# Substitutions in a minibinder for nuclear transport factor 2

Our target is nuclear transport factor 2 from Coemansia: MNNNPNYVNNANVNNPNVNNPNVNNPNGNNPNNANNANAVDPTARINSLAKQFVDFYYQSFDADRKSLANLYRPMSMMTWEGTQLRGGEAIIEKLASLPFQRVAHKITTTDAQQSLPNVNAVIILVTGQLLVDEETKPQQFSQTFQLVEDNGFFVYNDVFRLNYA

We start from this 88-residue minibinder: DDEEEFKELMKKMKKLMKKMAEALKKMKKIKKKSKDALDDDDDGEELEGLAKELKKLKAKMKAYMAAFLAYLRNVLGPDDLFKDDSNN

Predicted complex (target, then binder):
């Protein structure tokens, strides 16, 4: 087997006759290998999960932020503009007490990565703008979520900050 | 298909929140009446009916939230994000 340009080959699917010692794909790049590389590389799955969580989160927040209660558990923690809270009940009470009736979030960026070894856990950084009530000047914000899977995903950590710089 | 399932969940949630907002608006109108202007039997029965409807809508919202969390677990897929060092 040639080490040259075929070094990347060609891990074959279920065609075992391909083979260099660890790779049995004689036909060069297998489209399934490209898909499998993305599937094995968690980056695409993490980014998809983060985008869909973020979209769901803010649509739910803007529509009725009390509805977010099931995303948090008793061990969840939040820091909201420097105020530290623990527990889903305290977190939802804080969100319900925020001094506005209407809010609209617009997301500018979403970044995500695995946040813990040996656990399905993702940390997500969101930057964007929000408008409250009748205000016409948007406020800039950042919010960090840590999602942890333990019999379903939930928000383990949540840190929110209005940005002035 | 997964993206379509997500869009369908979002659509259902928006409809549900619209119904909740309408129920709350109706309740506010009834409560805005003066006490002397209320027909206690009819207005009380209507308020009780709206409260029951709102409770049902909140239960549906909780169910949609649970459906989303299940959907999100499916987006992760069967493989963990990490590799197990034990390799068994």
């Amino acid at each position: 087997m040639n080490n040259n340009p075929n070094y990347v080959n060609n891990a074959n699917v279920n065609n075992p006759n391909v083979n260099n010692p660890n790779v049995n794909n004689p036909n060069g790049n297998n489209p399934n290998n490209a898909n499998n590389a993305n599937a094995v590389d968690p980056t695409a799955r993490i980014n998809s999960l983060a985008k869909q969580f973020v979209d769901f989160y803010y649509q739910s927040f803007d529509a009725d932020r009390k509805s977010l209660a099931n995303l948090y558990r008793p061990m969840s923690m939040m820091t909201w503009e420097g105020t530290q809270l623990r527990g889903g009940e305290a977190i939802i009470e804080k969100l319900a007490s925020l001094p506005f009736q209407r809010v609209a979030h617009k997301i500018t960026t979403t970044d995500a990565q695995q946040s813990l070894p040996n656990v399905n856990a993702v940390i997500i950084l969101v930057t964007g703008q929000l408008l409250v009530d009748e205000e016409t000047k948007p406020q800039q914000f950042s919010q960090t979520f840590q999602l942890v899977e333990d019999n379903g995903f939930f928000v383990y950590n949540d840190v929110f900050r209005l940005n002035y710089a | 298909d997964d993206e379509e399932e997500f869009k369908e969940l979002m659509k259902k949630m928006k409809k549900l929140m619209k119904k909740m907002a309408e129920a709350l608006k109706k309740m506010k109108k009834i409560k805005k009446k003066s006490k002397d202007a209320l027909d206690d039997d009819d207005d009380g029965e209507e308020l009780e009916g709206l409260a029951k409807e709102l409770k049902k809508l909140k239960a549906k919202m909780k169910a949609y939230m649970a459906a989303f969390l299940a959907y999100l677990r499916n987006v992760l897929g069967p493989d963990d994000l990490f590799k197990d060092d034990s390799n068994n």

Every structure and outcome here is a computed prediction, with nothing measured in a lab.

## M10S and R73I

Let's begin with a substitution in each binder helix. M10, in helix 1, rests on target F56 and Q59, while R73, in helix 2, forms a salt bridge with target E149.

Should M10S and R73I be adopted, we expect the target to be held more weakly. No reliable pose emerges, plausibly because a nonpolar contact and a charge pair disappear together. The starting design remains the running best.

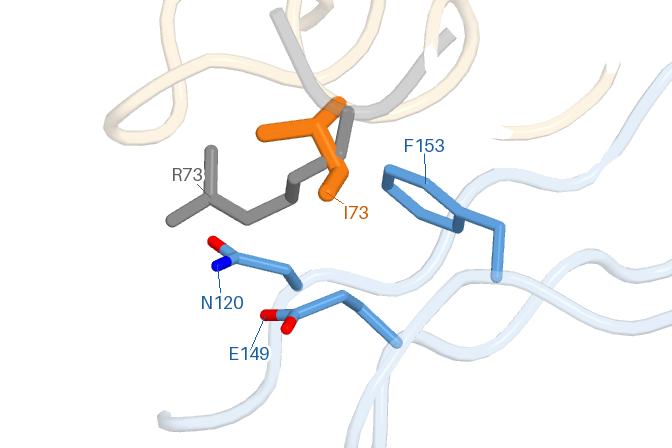
R73I overlaid on the earlier pose near target N120, E149 and F153, with the old side chain gray, the new orange and target residues blue. Dashes in these pictures mark polar contacts in a single prediction; the discussion ignores those that don't recur across predictions.

## F68K and L69Y

Next come two neighbors in helix 2. F68 lies against target Q52, F53 and F56, and L69 against target L71 and F153.

In simulations of the complex, the F68K and L69Y variant is predicted to bind less favorably than the running best. Its placement is uncertain, but this largely hydrophobic surface probably has little use for a charge or a hydroxyl. We keep neither.

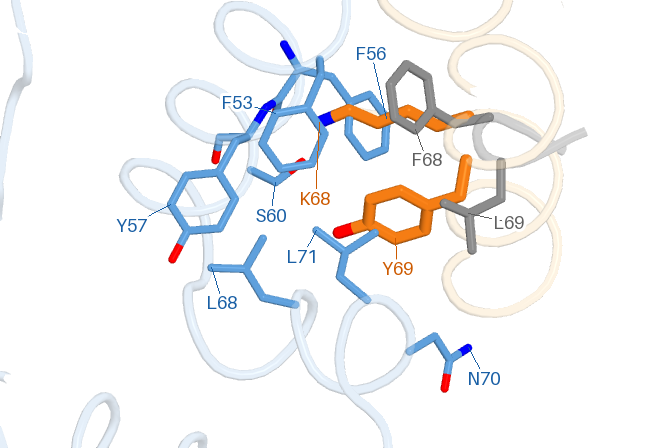
F68K and L69Y overlaid on the earlier pose, near target F53, F56 and L71.

## F6K, K62Y and F82N

F6, in helix 1, meets target Q52 and F56. K62, in helix 2, touches target N70, and F82, in the tail loop, reaches target N118 and V119.

Relative to the running best, F6K, K62Y and F82N make the predicted interaction weaker. We have no dependable pose, though lost aromatic packing could contribute. The starting design stays.

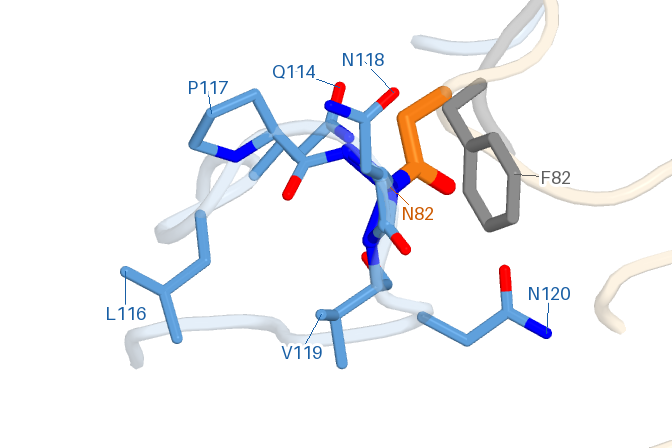
F82N beside target N118 and V119.

## F6R, M17L and L69A

This step revisits F6, on target Q52 and F56, and L69, on target L71 and F153. It adds M17, in helix 1, which touches target S60 and A63.

Adopt F6R, M17L and L69A, and the target is predicted to be held far more weakly. The binder finds no convincing placement, perhaps because both helices give up hydrophobic surface. We discard all three.

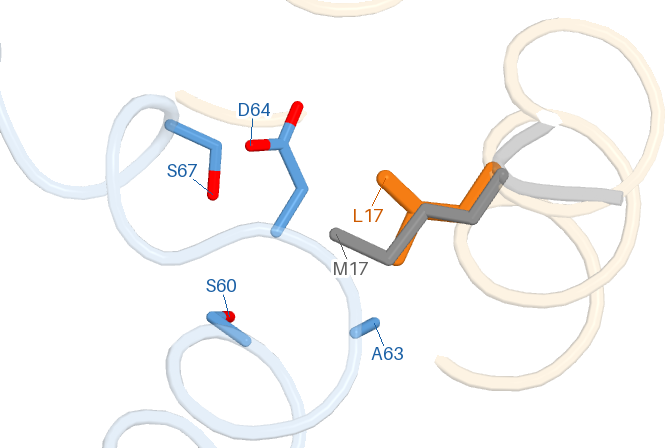
M17L overlaid on the earlier pose, near target S60 and A63.

## M61I and A66R

Both positions are in helix 2. M61 leans on target S67, while A66 has no lasting contact.

In simulations, the M61I and A66R variant is predicted to bind far more favorably, and it becomes the running best. Yet I61 only grazes target S67 and N70, and R66 finds no steady partner. Elsewhere, binder M10 gains packing with target D55 and a backbone hydrogen bond to target Q59. The benefit may be indirect, since the local contacts don't explain it.

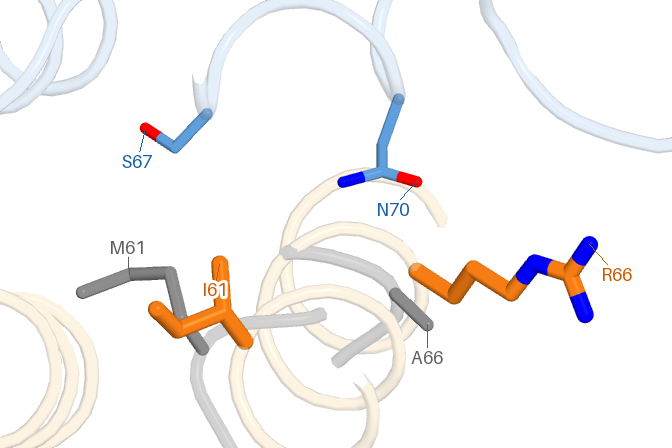
M61I and A66R with target S67 and N70.

## M17N and I61N

M17 now covers target S60, A63 and D64, and I61 skims target S67 and N70.

Relative to the running best, M17N and I61N weaken the modelled interaction. N17 retains only target A63, and N61 hardly reaches target S67. Small polar side chains probably cover this patch too sparsely, so we leave them behind.

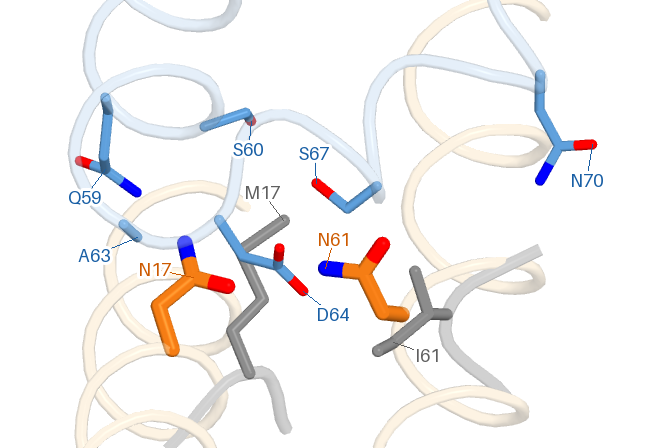
M17N and I61N near target S60, A63 and S67.

## F6L, K62R and F82L

Here F6 sits on target Q52, D55 and F56, K62 on target N70, and F82 on target P117, N118 and V119.

Should F6L, K62R and F82L be adopted, the expected hold is far weaker. There is no trustworthy pose to inspect. The substitutions look conservative, but leucine may be a poor stand-in for a flat ring at one or both sites. None goes forward.

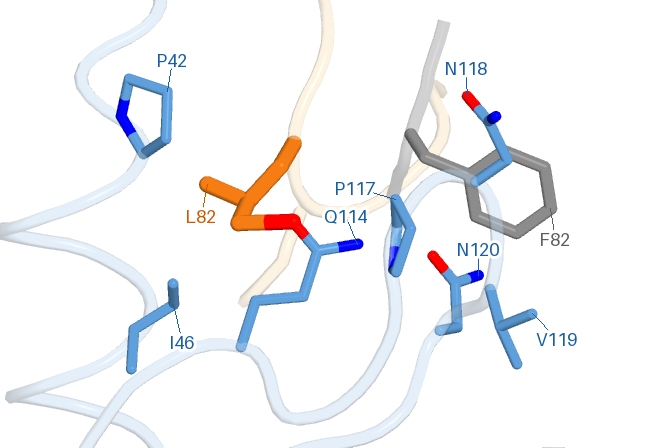
F82L beside target P117, N118 and V119.

## M17F and L81A

M17 lies over target S60, A63 and D64. In the tail, L81 contacts target I46, Q114 and N120, with a backbone hydrogen bond to the last.

In simulations, the M17F and L81A variant shows far more favorable computed binding than the running best, so we carry both forward. F17 keeps methionine's partners and adds target S67. A81 lets go, and binder D79 and D80 lose hydrogen bonds, but F82 takes over target I46 and Q114. The broader ring, the rearranged tail or both could be responsible.

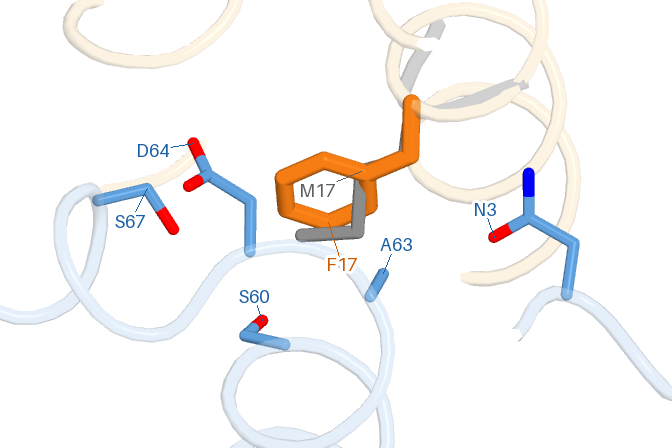
M17F near target S60, A63, D64 and S67, with the old binder overlaid on the new pose.

## D2N, K14R and F82G

In helix 1, D2 brushes target Q52, and K14 brushes target N3 and Q59. F82 nestles among target I46, Q114 and V119 through V122, its backbone bonded to that of target N118.

Relative to the running best, D2N, K14R and F82G leave the predicted interaction about the same. G82 loses the ring's contacts, while R14 hydrogen-bonds to target Q59. Either the tail contributes less than it appears to, or new bonds compensate. The running best stands.

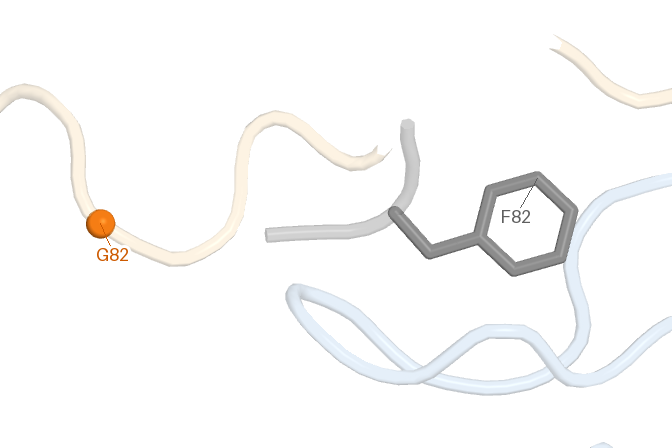
F82G, with the old binder overlaid on the new pose and no target residue close enough to draw.

## D36A and K62A

D36, in helix 1, has no stable partner on the target, and K62 rests against target N70.

With D36A and K62A adopted, the target is predicted to be held about as tightly. A36 stays out of contact and A62 scarcely reaches target N70, suggesting that neither original side chain matters much. We keep the running best.

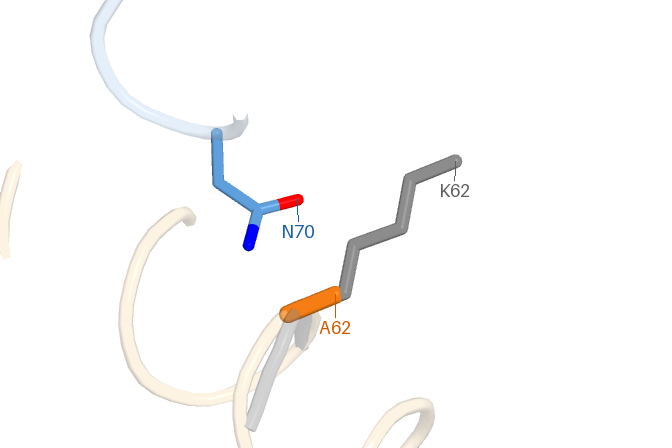
K62A beside target N70.

## E3T, A21H and L72K

In helix 1, E3 lightly touches target S48 and Q52, and A21 makes no steady contact. L72, in helix 2, presses on target L49 and F53.

In simulations, the E3T, A21H and L72K variant is predicted to bind far less favorably. The pose shifts, H21 hydrogen-bonds to the backbone of target A63, and K72 leaves target F53 and bonds to target S48. Those bonds probably cannot repay the cost of a charge among hydrophobic residues. We drop the set.

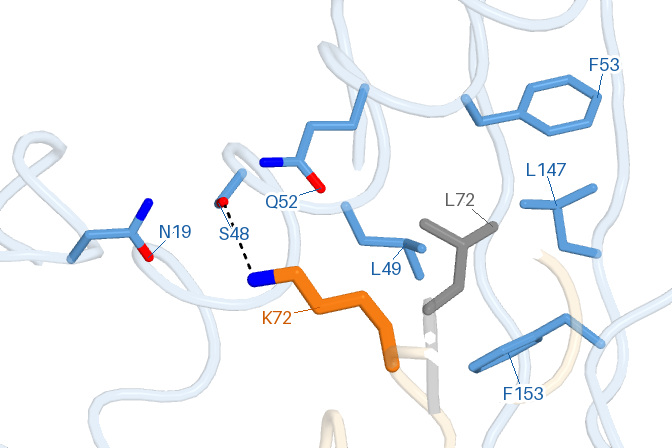
L72K among target S48, L49, F53 and F153.

## M65Y and L76E

Along helix 2, M65 touches target F56, S67, N70 and L71, while L76 touches target L49, N120 and F153.

Relative to the running best, M65Y and L76E make the computed interaction far weaker. The binder takes a different pose, with Y65 hydrogen-bonded to target S67 and E76 salt-bridged to target R45. These polar pairings seem a poor trade for the original nonpolar fit, and neither substitution stays.

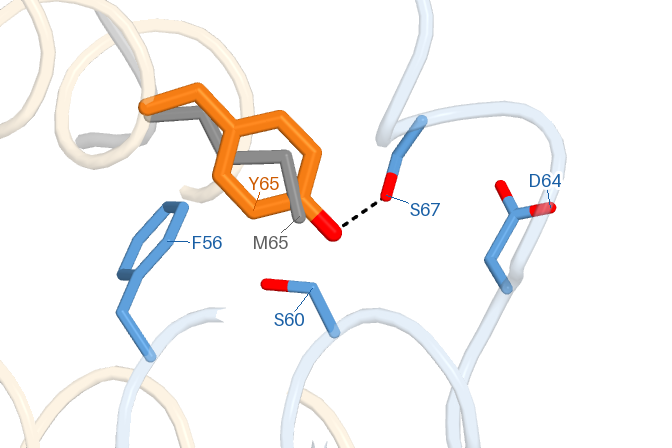
M65Y near target F56 and S67, with the old binder overlaid on the new pose.

## K14L, K62S and G77Q

K14 just reaches target N3 and Q59, K62 meets target N70, and G77, in the tail, grazes target R45.

Should we adopt K14L, K62S and G77Q, the predicted hold weakens. Each new residue finds a target partner: L14 lies on Q59, S62 hydrogen-bonds to N70, and Q77 to N120. But the pose shifts and binder M10 and F82 lose contacts, which may outweigh the gains. We move on without them.

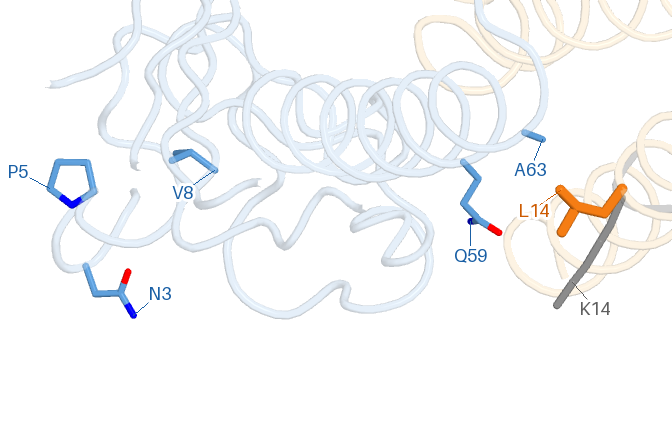
K14L near target N3 and Q59.

## F6L and N74D

F6 now lies against target Q52 and D55, while N74, in helix 2, has no regular partner.

In simulations, the F6L and N74D variant has less favorable predicted binding than the running best and is set aside. L6 keeps target Q52 but loses D55, and D74 stays unengaged. The missing ring is a plausible cause, though the added charge could also matter.

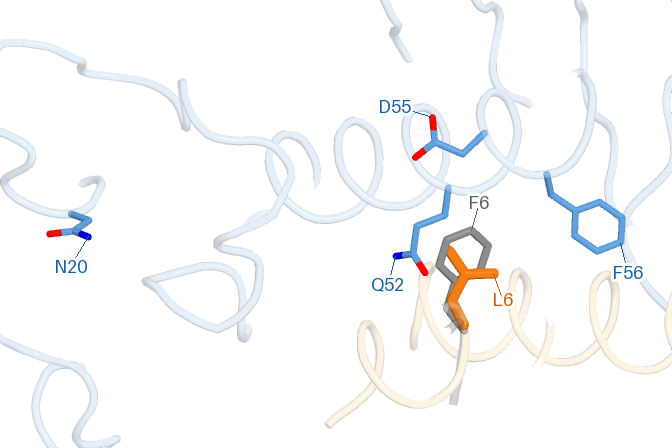
F6L beside target Q52, D55 and F56.

## F17Y, M65A and A70L

F17 spans target S60, A63, D64 and S67. M65 contacts target F56, S67, N70 and L71, and A70, also in helix 2, has no steady contact.

Relative to the running best, F17Y, M65A and A70L make the predicted interaction stronger, and all three go forward. Y17 adds hydrogen bonds to target S60 and S67, A65 retains target F56 and N70, and L70 reaches target G152. The pose shifts, and binder L69 pairs its backbone with that of target F153. Perhaps the smaller alanine allows this reseating, but we can't separate the contributions.

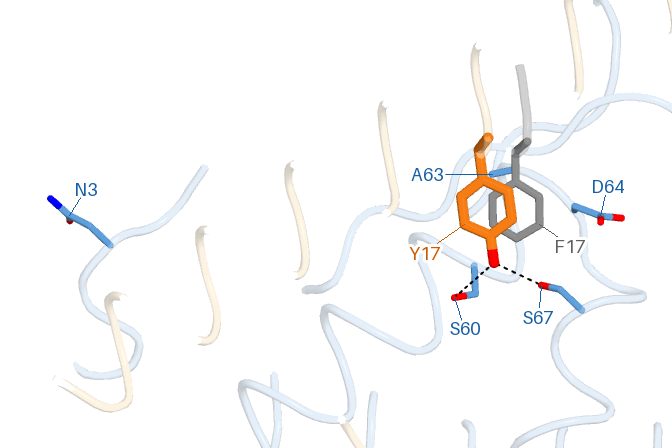
F17Y with target S60, A63, D64 and S67.

## F6K, K14R and L70F

F6 covers target Q52 and D55, K14 skims target Q59, and L70 sits on target G152.

Adopt F6K, K14R and L70F, and we expect the target to be held far more weakly. R14 hydrogen-bonds to target Q59 and F70 stays on target G152, but K6 hardly meets target Q52. Binder L9 and Y71 also lose packing. Since K14R appeared earlier without net harm, suspicion falls on the other two. The running best is unchanged.

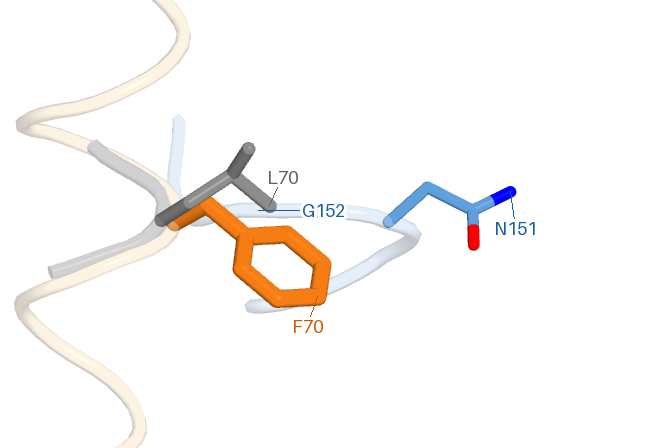
L70F beside target N151 and G152.

## Y17F and P78G

Y17 hydrogen-bonds to target S60 and S67, while P78, in the tail, has no lasting contact.

In simulations, the Y17F and P78G variant is predicted to bind about as favorably as the running best, which we retain. F17 preserves the packing without those bonds, and in a shifted pose the backbones of G78 and D79 bond to target N120. The ring may matter more than its hydroxyl, unless the tail makes up the difference.

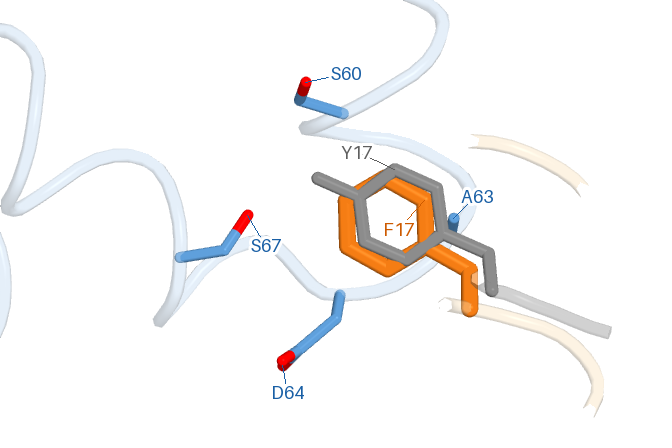
Y17F near target S60 and S67.

## F68A, L69F and L72V

F68 rests on target Q52, F53 and F56, L69 on target L71 and F153, and L72 on target L49, F53 and F153.

Relative to the running best, F68A, L69F and L72V make the modelled interaction far weaker. No reliable pose remains. Shrinking two side chains probably leaves gaps, while enlarging the third may crowd the fit. We keep none.

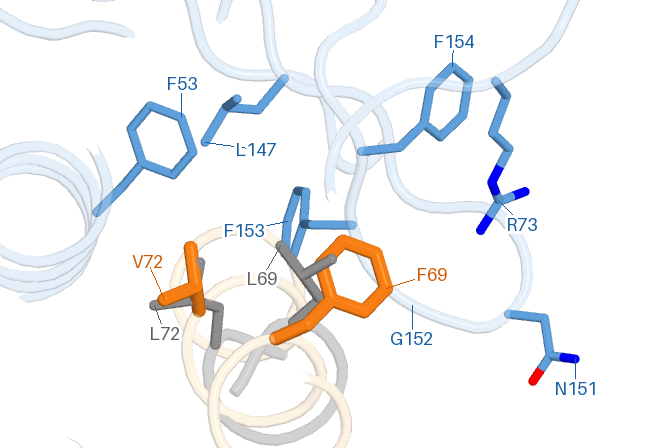
L69F and L72V overlaid on the earlier pose, near target F53 and F153.

## What this target wants from a binder

The best design overall carries M17Y, M61I, M65A, A66R, A70L and L81A, and is predicted to bind far better than the start.

Here is its sequence: DDEEEFKELMKKMKKLYKKMAEALKKMKKIKKKSKDALDDDDDGEELEGLAKELKKLKAKIKAYARAFLLYLRNVLGPDDAFKDDSNN

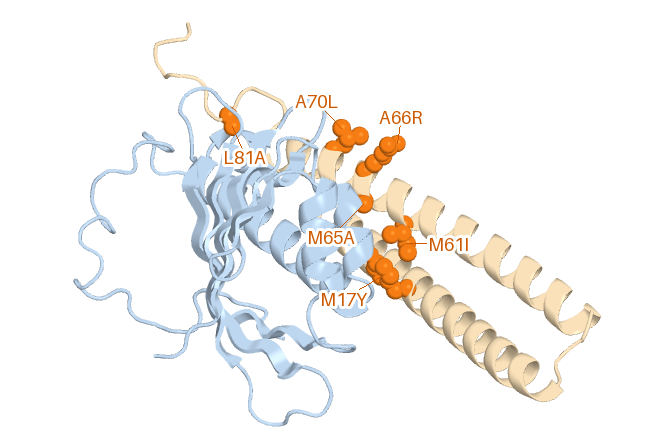
The final complex, with the target pale blue, the binder pale orange and side chains that differ from the start as orange spheres.

The predictions favor a hydrophobic face on helix 2, with binder F68, L69, L72 and L76 covering target L49, F53, F56, L71 and F153. On helix 1, they favor phenylalanine at 6 against target Q52 and D55, and an aromatic ring at 17 over the target patch from S60 to S67. Binder M10, on target F56, and R73, paired with target E149, also look worth keeping.

Alanine at 65 and leucine at 70 are favored alongside Y17, as is I61 with R66, while binder positions 62 and 82 appear more forgiving. Every step changes several residues, so each single-position preference is an inference.

Finally, the predictions argue against putting charges on the hydrophobic face, trimming binder F68 and L72, or replacing F6. New hydrogen bonds and salt bridges turn up in several losing variants, so preserve the nonpolar fit first and add polar contacts around it.